How does a small protein hold on to a site where greasy side chains lie beside backbone groups and charges that need polar partners? That is the problem posed by this dienelactone hydrolase family protein from Hymenobacter.

The target: MFHRTAAPGLEIPYDNFASAMPHYQAITNEGLTQDMQAAYDWLQAQPNVQKNKIAAIGFCLGGRVAFLANAVLPLAAAVSYYGGGTHLLADHAKDLHAPHLFFWGGLDQHISQDQIKQVTDAVAAAGKPYINTVISYADHGFNCDARPSYNKDAAAEAWALTLAFFKEKMGK

The starting minibinder, 72 residues long: MDDDEMLMARVRLDGISIWVLFFPDGLNLLVPSSDGDRYPYGVDDDDDVAGFLRRLRRSRRVRRFRRFRRRR

Modelled complex:
Amino acid sequence: MFHRTAAPGLEIPYDNFASAMPHYQAITNEGLTQDMQAAYDWLQAQPNVQKNKIAAIGFCLGGRVAFLANAVLPLAAAVSYYGGGTHLLADHAKDLHAPHLFFWGGLDQHISQDQIKQVTDAVAAAGKPYINTVISYADHGFNCDARPSYNKDAAAEAWALTLAFFKEKMGK
Amino acid sequence: MDDDEMLMARVRLDGISIWVLFFPDGLNLLVPSSDGDRYPYGVDDDDDVAGFLRRLRRSRRVRRFRRFRRRR
Repeated sequence: MFHRTAAPGLEIPYDNFASAMPHYQAITNEGLTQDMQAAYDWLQAQPNVQKNKIAAIGFCLGGRVAFLANAVLPLAAAVSYYGGGTHLLADHAKDLHAPHLFFWGGLDQHISQDQIKQVTDAVAAAGKPYINTVISYADHGFNCDARPSYNKDAAAEAWALTLAFFKEKMGK
Repeated sequence: MDDDEMLMARVRLDGISIWVLFFPDGLNLLVPSSDGDRYPYGVDDDDDVAGFLRRLRRSRRVRRFRRFRRRR
């Protein structure tokens, strides 16, 4: 049962599940997995949660983490926007649990077409369902309305497909 | 019942946050975000996440926030 008003701060202990990394560059796949597992378990424990209808969506680094989450958690759907470094997780493609929707910008200077191909080839070789969308005129961060890279048309089109994808995979 | 209420929670970790969204209509999301407050060099997908949450709030009624922090 959920309350309509704010409750006292709720804290999920983390220290026992993640490596203590003093620098950002040392975030590990093991630590990210533990973090996503802890958040997943917390959501699963909430009253009235439909336990088989949990998805992940992420942007930039979070897009890579959403791919990792789909490999390590029994999600119903996952969505990645311009997930730099996702190709480094290609060997996890065989473990994907749910259909994956990818968005990339065709003008992205950080994510090459070859890196995108490495991701989608790995997912295809694993026989896992996916939708791959390259928006040819969009840059990295095209969905972020706080940045110069924001592209209203690309963001609107990606959002429309994202909603349709969630409806199809998690709803009716 | 509280079917109209949404729970939003944030798990704040050493270098990443995870927003946990629970909606009565069954849309349950895990949204990883880099923590720009913690990382000084501008890896900054939390602006993307903030925009996503604003867009979601305009389309849905959000009643509740909870924040989680790492403990030592």

Every structure and every verdict on binding here comes from computation rather than measurement.

At the outset, the binder's third strand pairs with the target's strand at Ala55 and Ile57, its first two strands lie against target helices, and its own helix reaches target Phe59 and Trp159. Each candidate makes swaps in the template, the best binder so far, and is compared with it.

Problem: Is predicted complex formation favoured or disfavoured by Leu7Thr with Gly26Gln?

Solution: Neither, so the template stays. In the first strand, Thr7 gives up leucine's contact with target Phe2. In the third, Gln26 only grazes target Gln50, Lys53 and Met170, as glycine does. New polar contacts elsewhere may offset the loss.

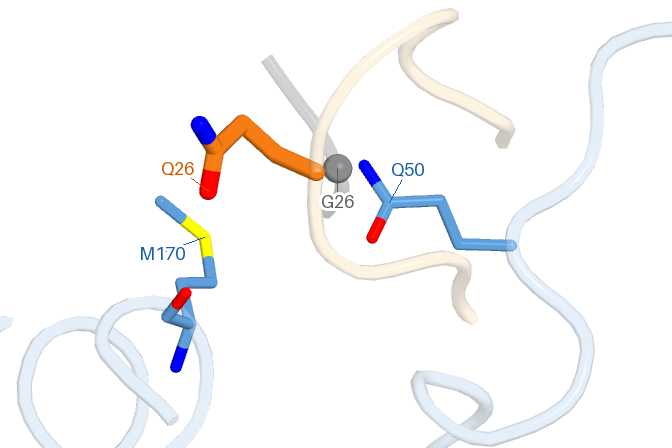
Gly26Gln near target Gln50 and Met170, with the old side chain gray, the new one orange and target residues blue. The close-ups each come from a single predicted structure, whose polar contacts are dashed; the text goes by what most predictions agree on, which may be fewer bonds.

Problem: Is the Leu27Ser, Asp37Glu candidate predicted to bind worse?

Solution: No, better, and it becomes the template. On the third strand, Ser27 keeps target Met170 but trades Phe166 for Lys53, while loop residue 37 has no steady partner either way. The binder shifts, and its Asp25 backbone hydrogen-bonds to target Lys53. A small polar residue may suit this spot, though neither swap is tested alone.

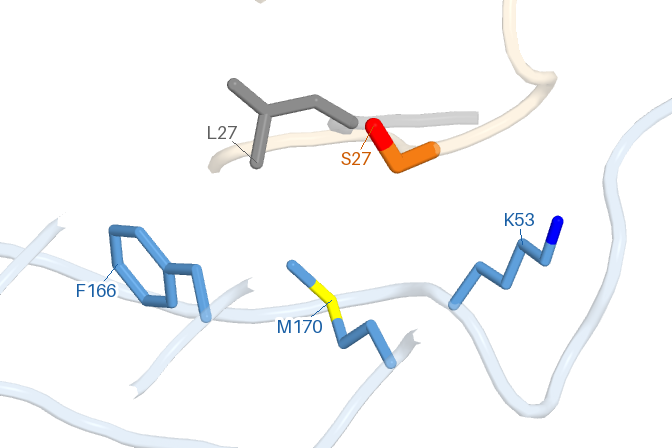
Leu27Ser with target Lys53, Phe166 and Met170.

Problem: In the model, do Asp25Ala and Glu37His tighten or loosen the complex?

Solution: They loosen it greatly. The binder adopts a different pose, with Ala25 losing the bond to target Lys53 and lying loosely near target Phe59 to Gly62. His37 finds no steady partner. Alanine could make the same backbone bond, so the contacts leave the move unexplained.

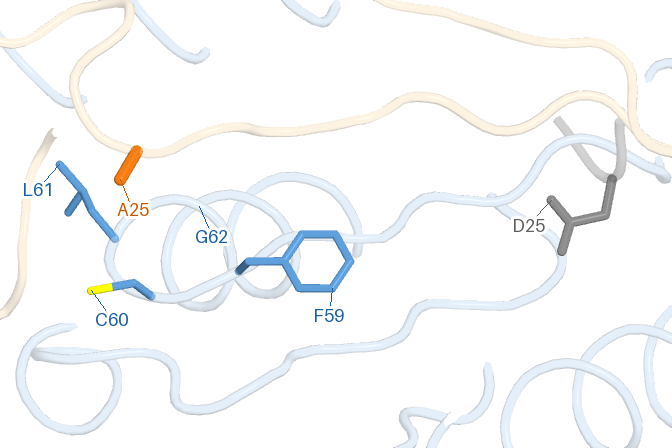
Asp25Ala, with the old binder laid onto the new pose, near target Phe59, Cys60, Leu61 and Gly62.

Problem: Do the predictions favour or disfavour the complex with Gly15Pro and Tyr39Leu?

Solution: Neither, and the swaps are dropped. Both sit in loops. Pro15 rests on target Ile27, where glycine only skims the helix, and Leu39 brushes target Ile27 and Leu61, where tyrosine has no steady contact. These small nonpolar additions apparently count for little.

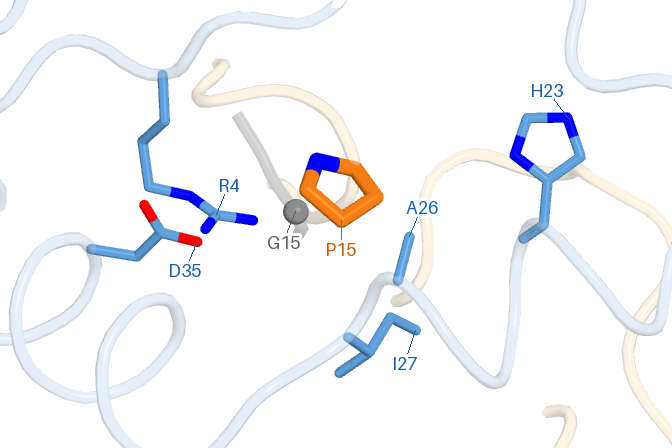
Gly15Pro with target His23, Ala26, Ile27 and Asp35.

Problem: Should we expect Asn28Asp with Val31Trp to bind worse?

Solution: Yes, far worse, with no reliable placement of the binder. In the template, Asn28 touches target Leu43 and pairs its backbone with Lys53 and Ala55, while Val31 lies on target Ile57. Burying a charge or forcing in a large ring could each disrupt this strand pairing.

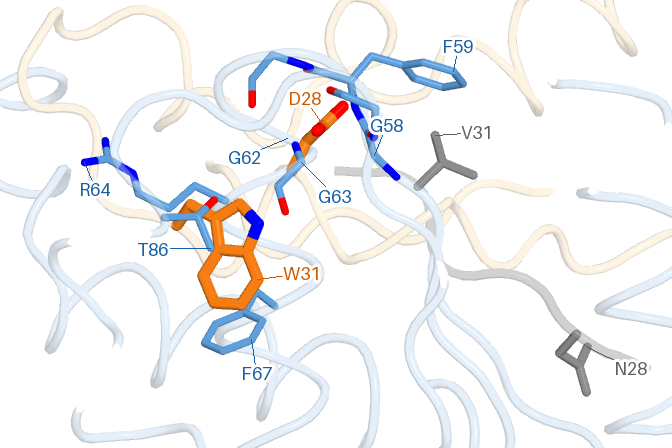
Val31Trp and Asn28Asp laid onto the earlier pose, with target Gly58, Phe59, Cys60 and Tyr81.

Problem: Do Asp14Glu and Arg38Lys tighten or loosen the modelled complex?

Solution: Neither, so the template stands. Both loop swaps preserve charge. Residue 14 exchanges a faint touch on target His23 for one on Asp35, and residue 38 loses its faint touch on target Ile27. Little seems to be at stake.

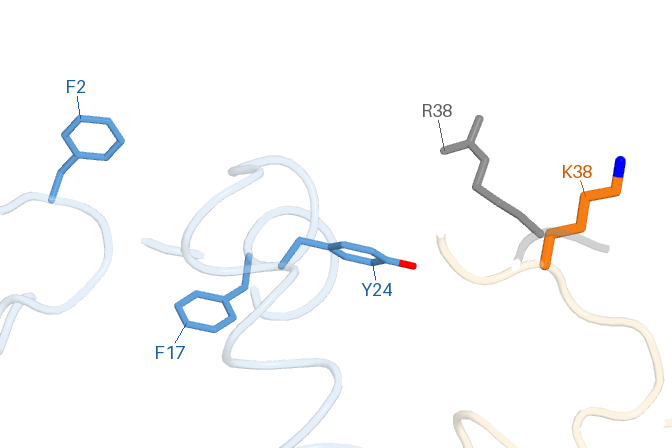
Arg38Lys with target Phe2, Phe17 and Tyr24.

Problem: Is computed complex formation favoured or disfavoured by Ile16Gly with Phe52Arg?

Solution: Strongly disfavoured, and no dependable pose emerges. Second-strand Ile16 normally covers target Leu32 and Asp35, and helical Phe52 nestles among target Ile57, Phe59 and Trp159. Glycine removes one nonpolar side chain and arginine brings charge to a greasy patch; either could be responsible.

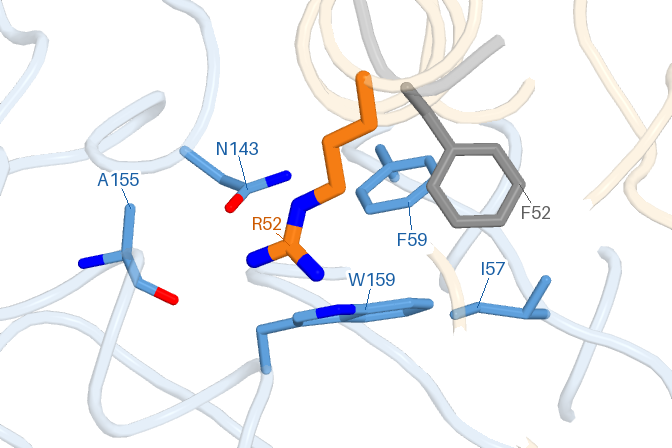
Phe52Arg laid onto the earlier pose, with target Ile57, Phe59 and Trp159.

Problem: Is the Leu13Phe candidate predicted to bind worse?

Solution: No, better, and it is the new template. This first-strand leucine touches target Asp35; phenylalanine also reaches Ala38, one helical turn along. The lone swap earns the credit, plausibly because a broad ring covers the helix face more fully as the pose adjusts.

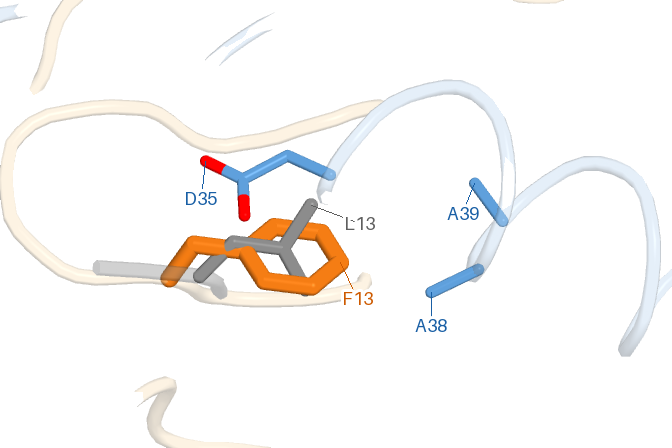
Leu13Phe with target Asp35, Ala38 and Ala39.

Problem: In the model, do Leu29Val and Arg71Ser tighten or loosen the complex?

Solution: Neither, and they are not kept. Val29 retains target Ala55 and Phe166 and adds Ala56 and Ile57, while tail residue 71 has no steady contact before or after. Valine, nonpolar and at home in strands, seems an adequate substitute.

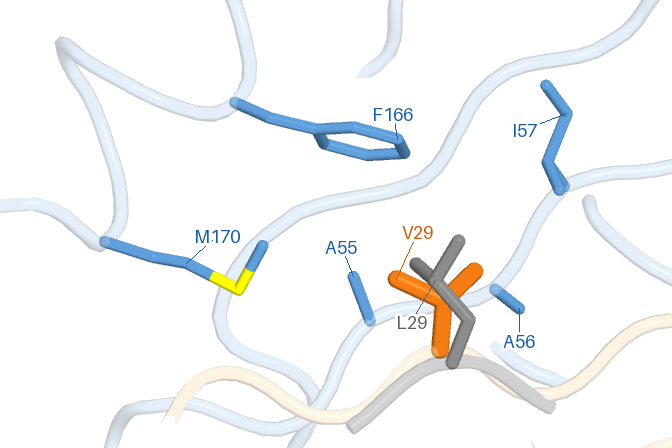
Leu29Val with target Ala55, Ala56, Ile57 and Phe166.

Problem: Is the predicted complex favoured or disfavoured by Tyr41Thr with Asp48Tyr?

Solution: Disfavoured. Loop residue 41 loses a marginal contact with target His110. In the helix, Tyr48 touches more of the target but replaces aspartate's hydrogen bond to target Tyr82 with one to Arg147. Binder Asp45 and Asp47 lose their contacts with target Gly62 and Ala146, suggesting that the ring displaces its neighbours.

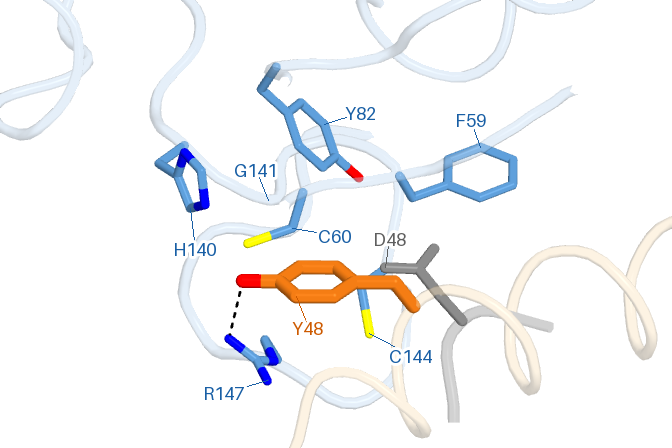
Asp48Tyr with target Phe59, Tyr82, Cys144 and Arg147.

Problem: Should we expect Tyr41Leu with Arg67Leu to bind worse?

Solution: No, about equally, and the template remains. Neither loop leucine engages the target. Losing the touch on target His110 appears harmless, which points toward Asp48Tyr as the previous candidate's difficulty.

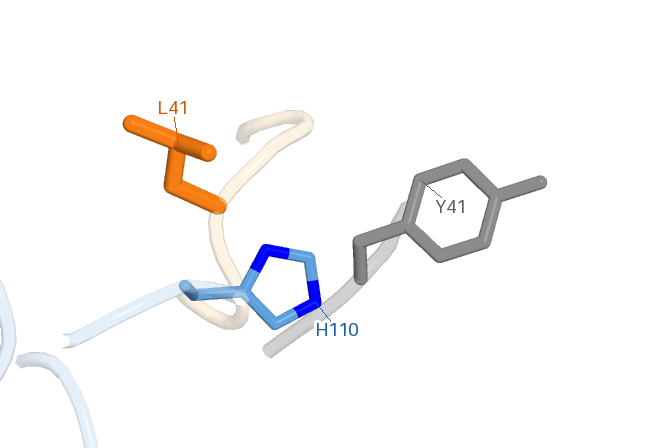
Tyr41Leu, with the old binder laid onto the new pose, near target His110.

Problem: Does Gly51Ala tighten or loosen the modelled complex?

Solution: Neither, so glycine stays. Where this helical glycine skims target Asp145, alanine's methyl meets Cys144, but binder Asp47 loses target Ala146. The changes may cancel.

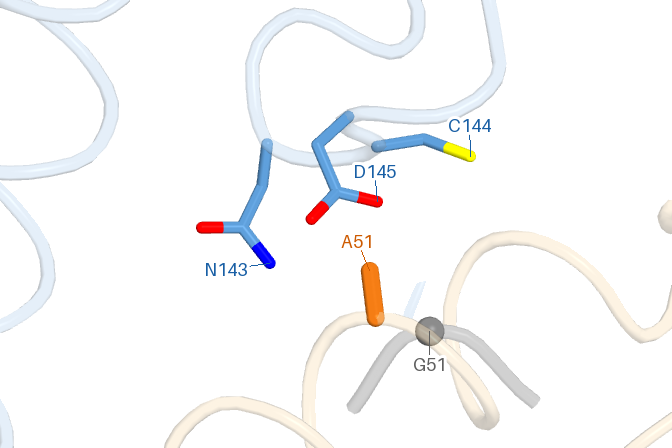
Gly51Ala with target Asn143, Cys144 and Asp145.

Problem: Do the predictions favour or disfavour the complex with Arg67Glu?

Solution: Neither, and it is set aside. This tail position has no steady partner with either charge, which probably explains its indifference here.

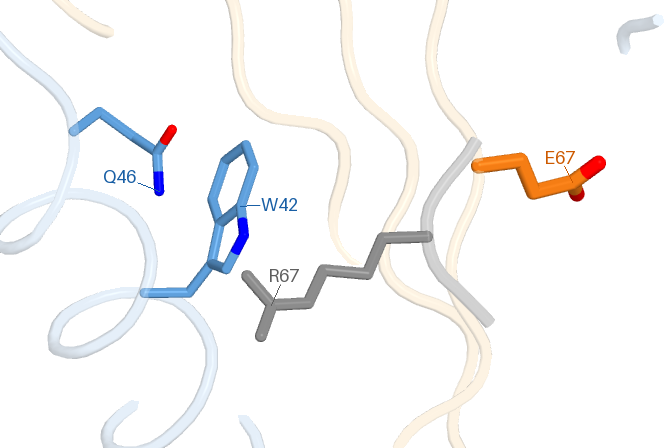
Arg67Glu with target Trp42 and Gln46.

Problem: Is the Pro32Leu, Asp48Glu candidate predicted to bind worse?

Solution: Yes, far worse; the model cannot place it convincingly. Third-strand Pro32 ordinarily fits against target Gly62 and Val65, and Asp48 against target Phe59, Tyr82 and Cys144. Both replacements are longer and may overfill close-fitting sites, but their effects cannot be separated.

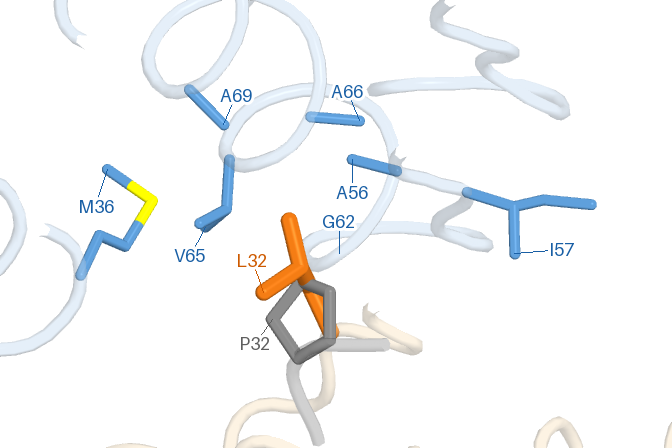
Pro32Leu with target Met36, Gly62, Val65 and Ala66.

Problem: In the model, do Asn28Gln and Leu29Glu tighten or loosen the complex?

Solution: They loosen it drastically, leaving no trustworthy pose. Glutamine lengthens residue 28 within the strand pairing, and glutamate puts a charge where leucine meets target Ala55 and Phe166. Since valine is tolerated at 29, charge is a reasonable suspect, though Gln28 may contribute.

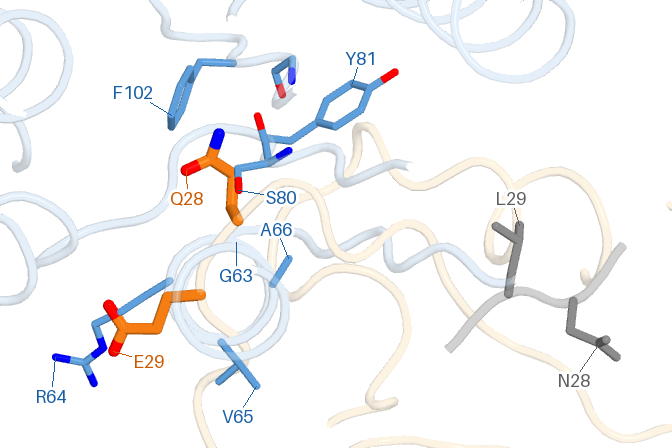
Asn28Gln and Leu29Glu laid onto the earlier pose, with target Arg64, Val65, Tyr81 and Phe102.

Problem: Is computed complex formation favoured or disfavoured by Arg55Pro?

Solution: Disfavoured. Arginine lies against target Trp159, whereas proline makes no steady contact. Proline also lacks the amide hydrogen that helices use, so it may disturb the binder's helix as well.

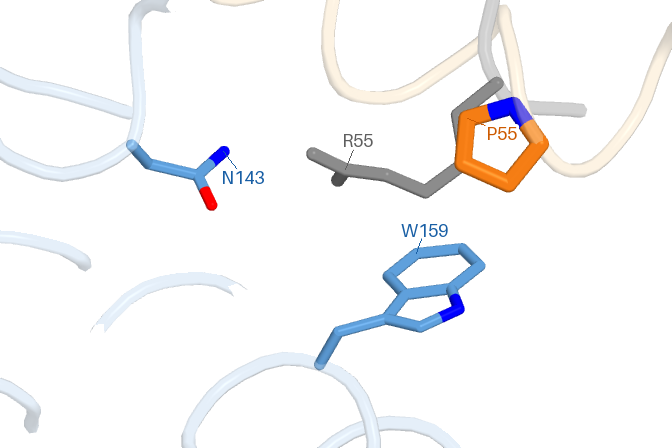
Arg55Pro with target Asn143 and Trp159.

Problem: Should we expect Phe22Arg with Asp25Gln to bind worse?

Solution: Yes, worse. Second-strand Phe22 contacts target Trp42, Leu43 and Gln46; arginine keeps only Leu43 and hydrogen-bonds to the backbone of Pro47 and Asn48. Gln25 loses the backbone bond to target Lys53. That bond also vanishes with Ala25, so aspartate may help shape this loop.

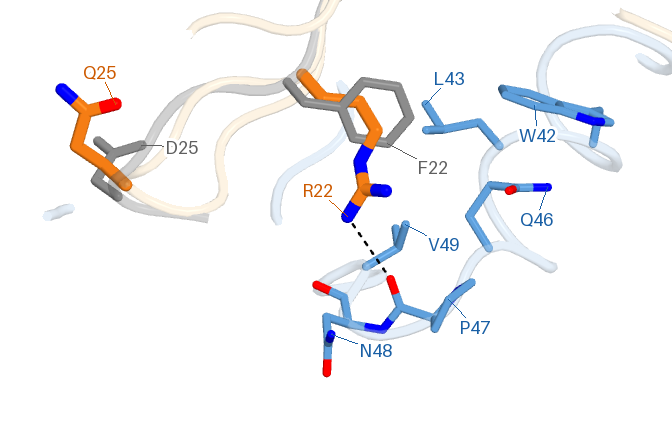
Phe22Arg and Asp25Gln with target Trp42, Leu43, Gln46, Pro47 and Asn48.

Problem: Do Asp14Gly and Phe22Gln tighten or loosen the modelled complex?

Solution: They tighten it, and both are kept. Gly14 grazes target His23 and Ala26, where aspartate has no steady contact, and Gln22 gives up the ring's contacts, merely brushing target Val49. The binder shifts: its Asn28 gains target Ile54 and a hydrogen bond to the Lys53 backbone, and its Leu30 gains target Ala39. Yet the previous candidate makes those same gains, so they cannot alone explain the improvement. Phe22, at least, proves dispensable here.

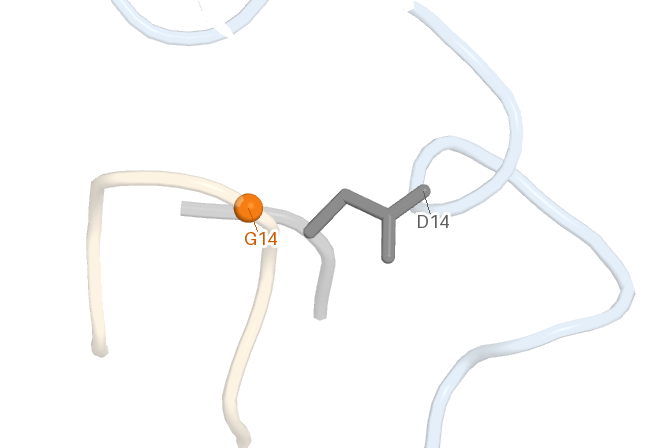
Asp14Gly, with no target residue close enough to be drawn.

This candidate is the best overall. It carries Leu13Phe, Asp14Gly, Phe22Gln, Leu27Ser and Asp37Glu, has a confidently modelled interface, and is predicted to bind far better than the start.

Its sequence: MDDDEMLMARVRFGGISIWVLQFPDGSNLLVPSSDGERYPYGVDDDDDVAGFLRRLRRSRRVRRFRRFRRRR

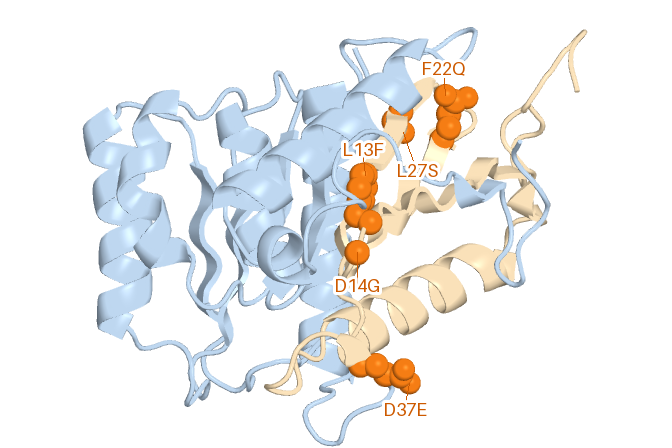
The whole final complex, with the target pale blue, the binder pale orange and side chains that differ from the start as orange spheres.

So what does this target want? The predictions favour a binder strand paired with target Lys53 to Ile57, carrying Asn28, a nonpolar residue at 29, Leu30, and compact Val31 and Pro32. Against the target helix spanning Asp35 to Leu43, they favour aromatic Phe13 alongside nonpolar Ile16, Ile18 and Val20. The binder's helix offers short, polar Asp48 to target Tyr82, aromatic Phe52 to the patch around target Phe59 and Trp159, and Arg55, finally, to target Asn143 and Asp145. Binder Asp25 seems worth keeping, while positions 22 and 27 accept neutral polar residues.

The predictions discourage proline at 55 and, less certainly because those swaps come in pairs, charge or added bulk in the paired strand, charge at 52, glycine at 16 and longer side chains at 48. Swaps at loosely attached binder positions such as 41, 67 and 71 bring no predicted gain, and touching more of the target does not by itself improve a design.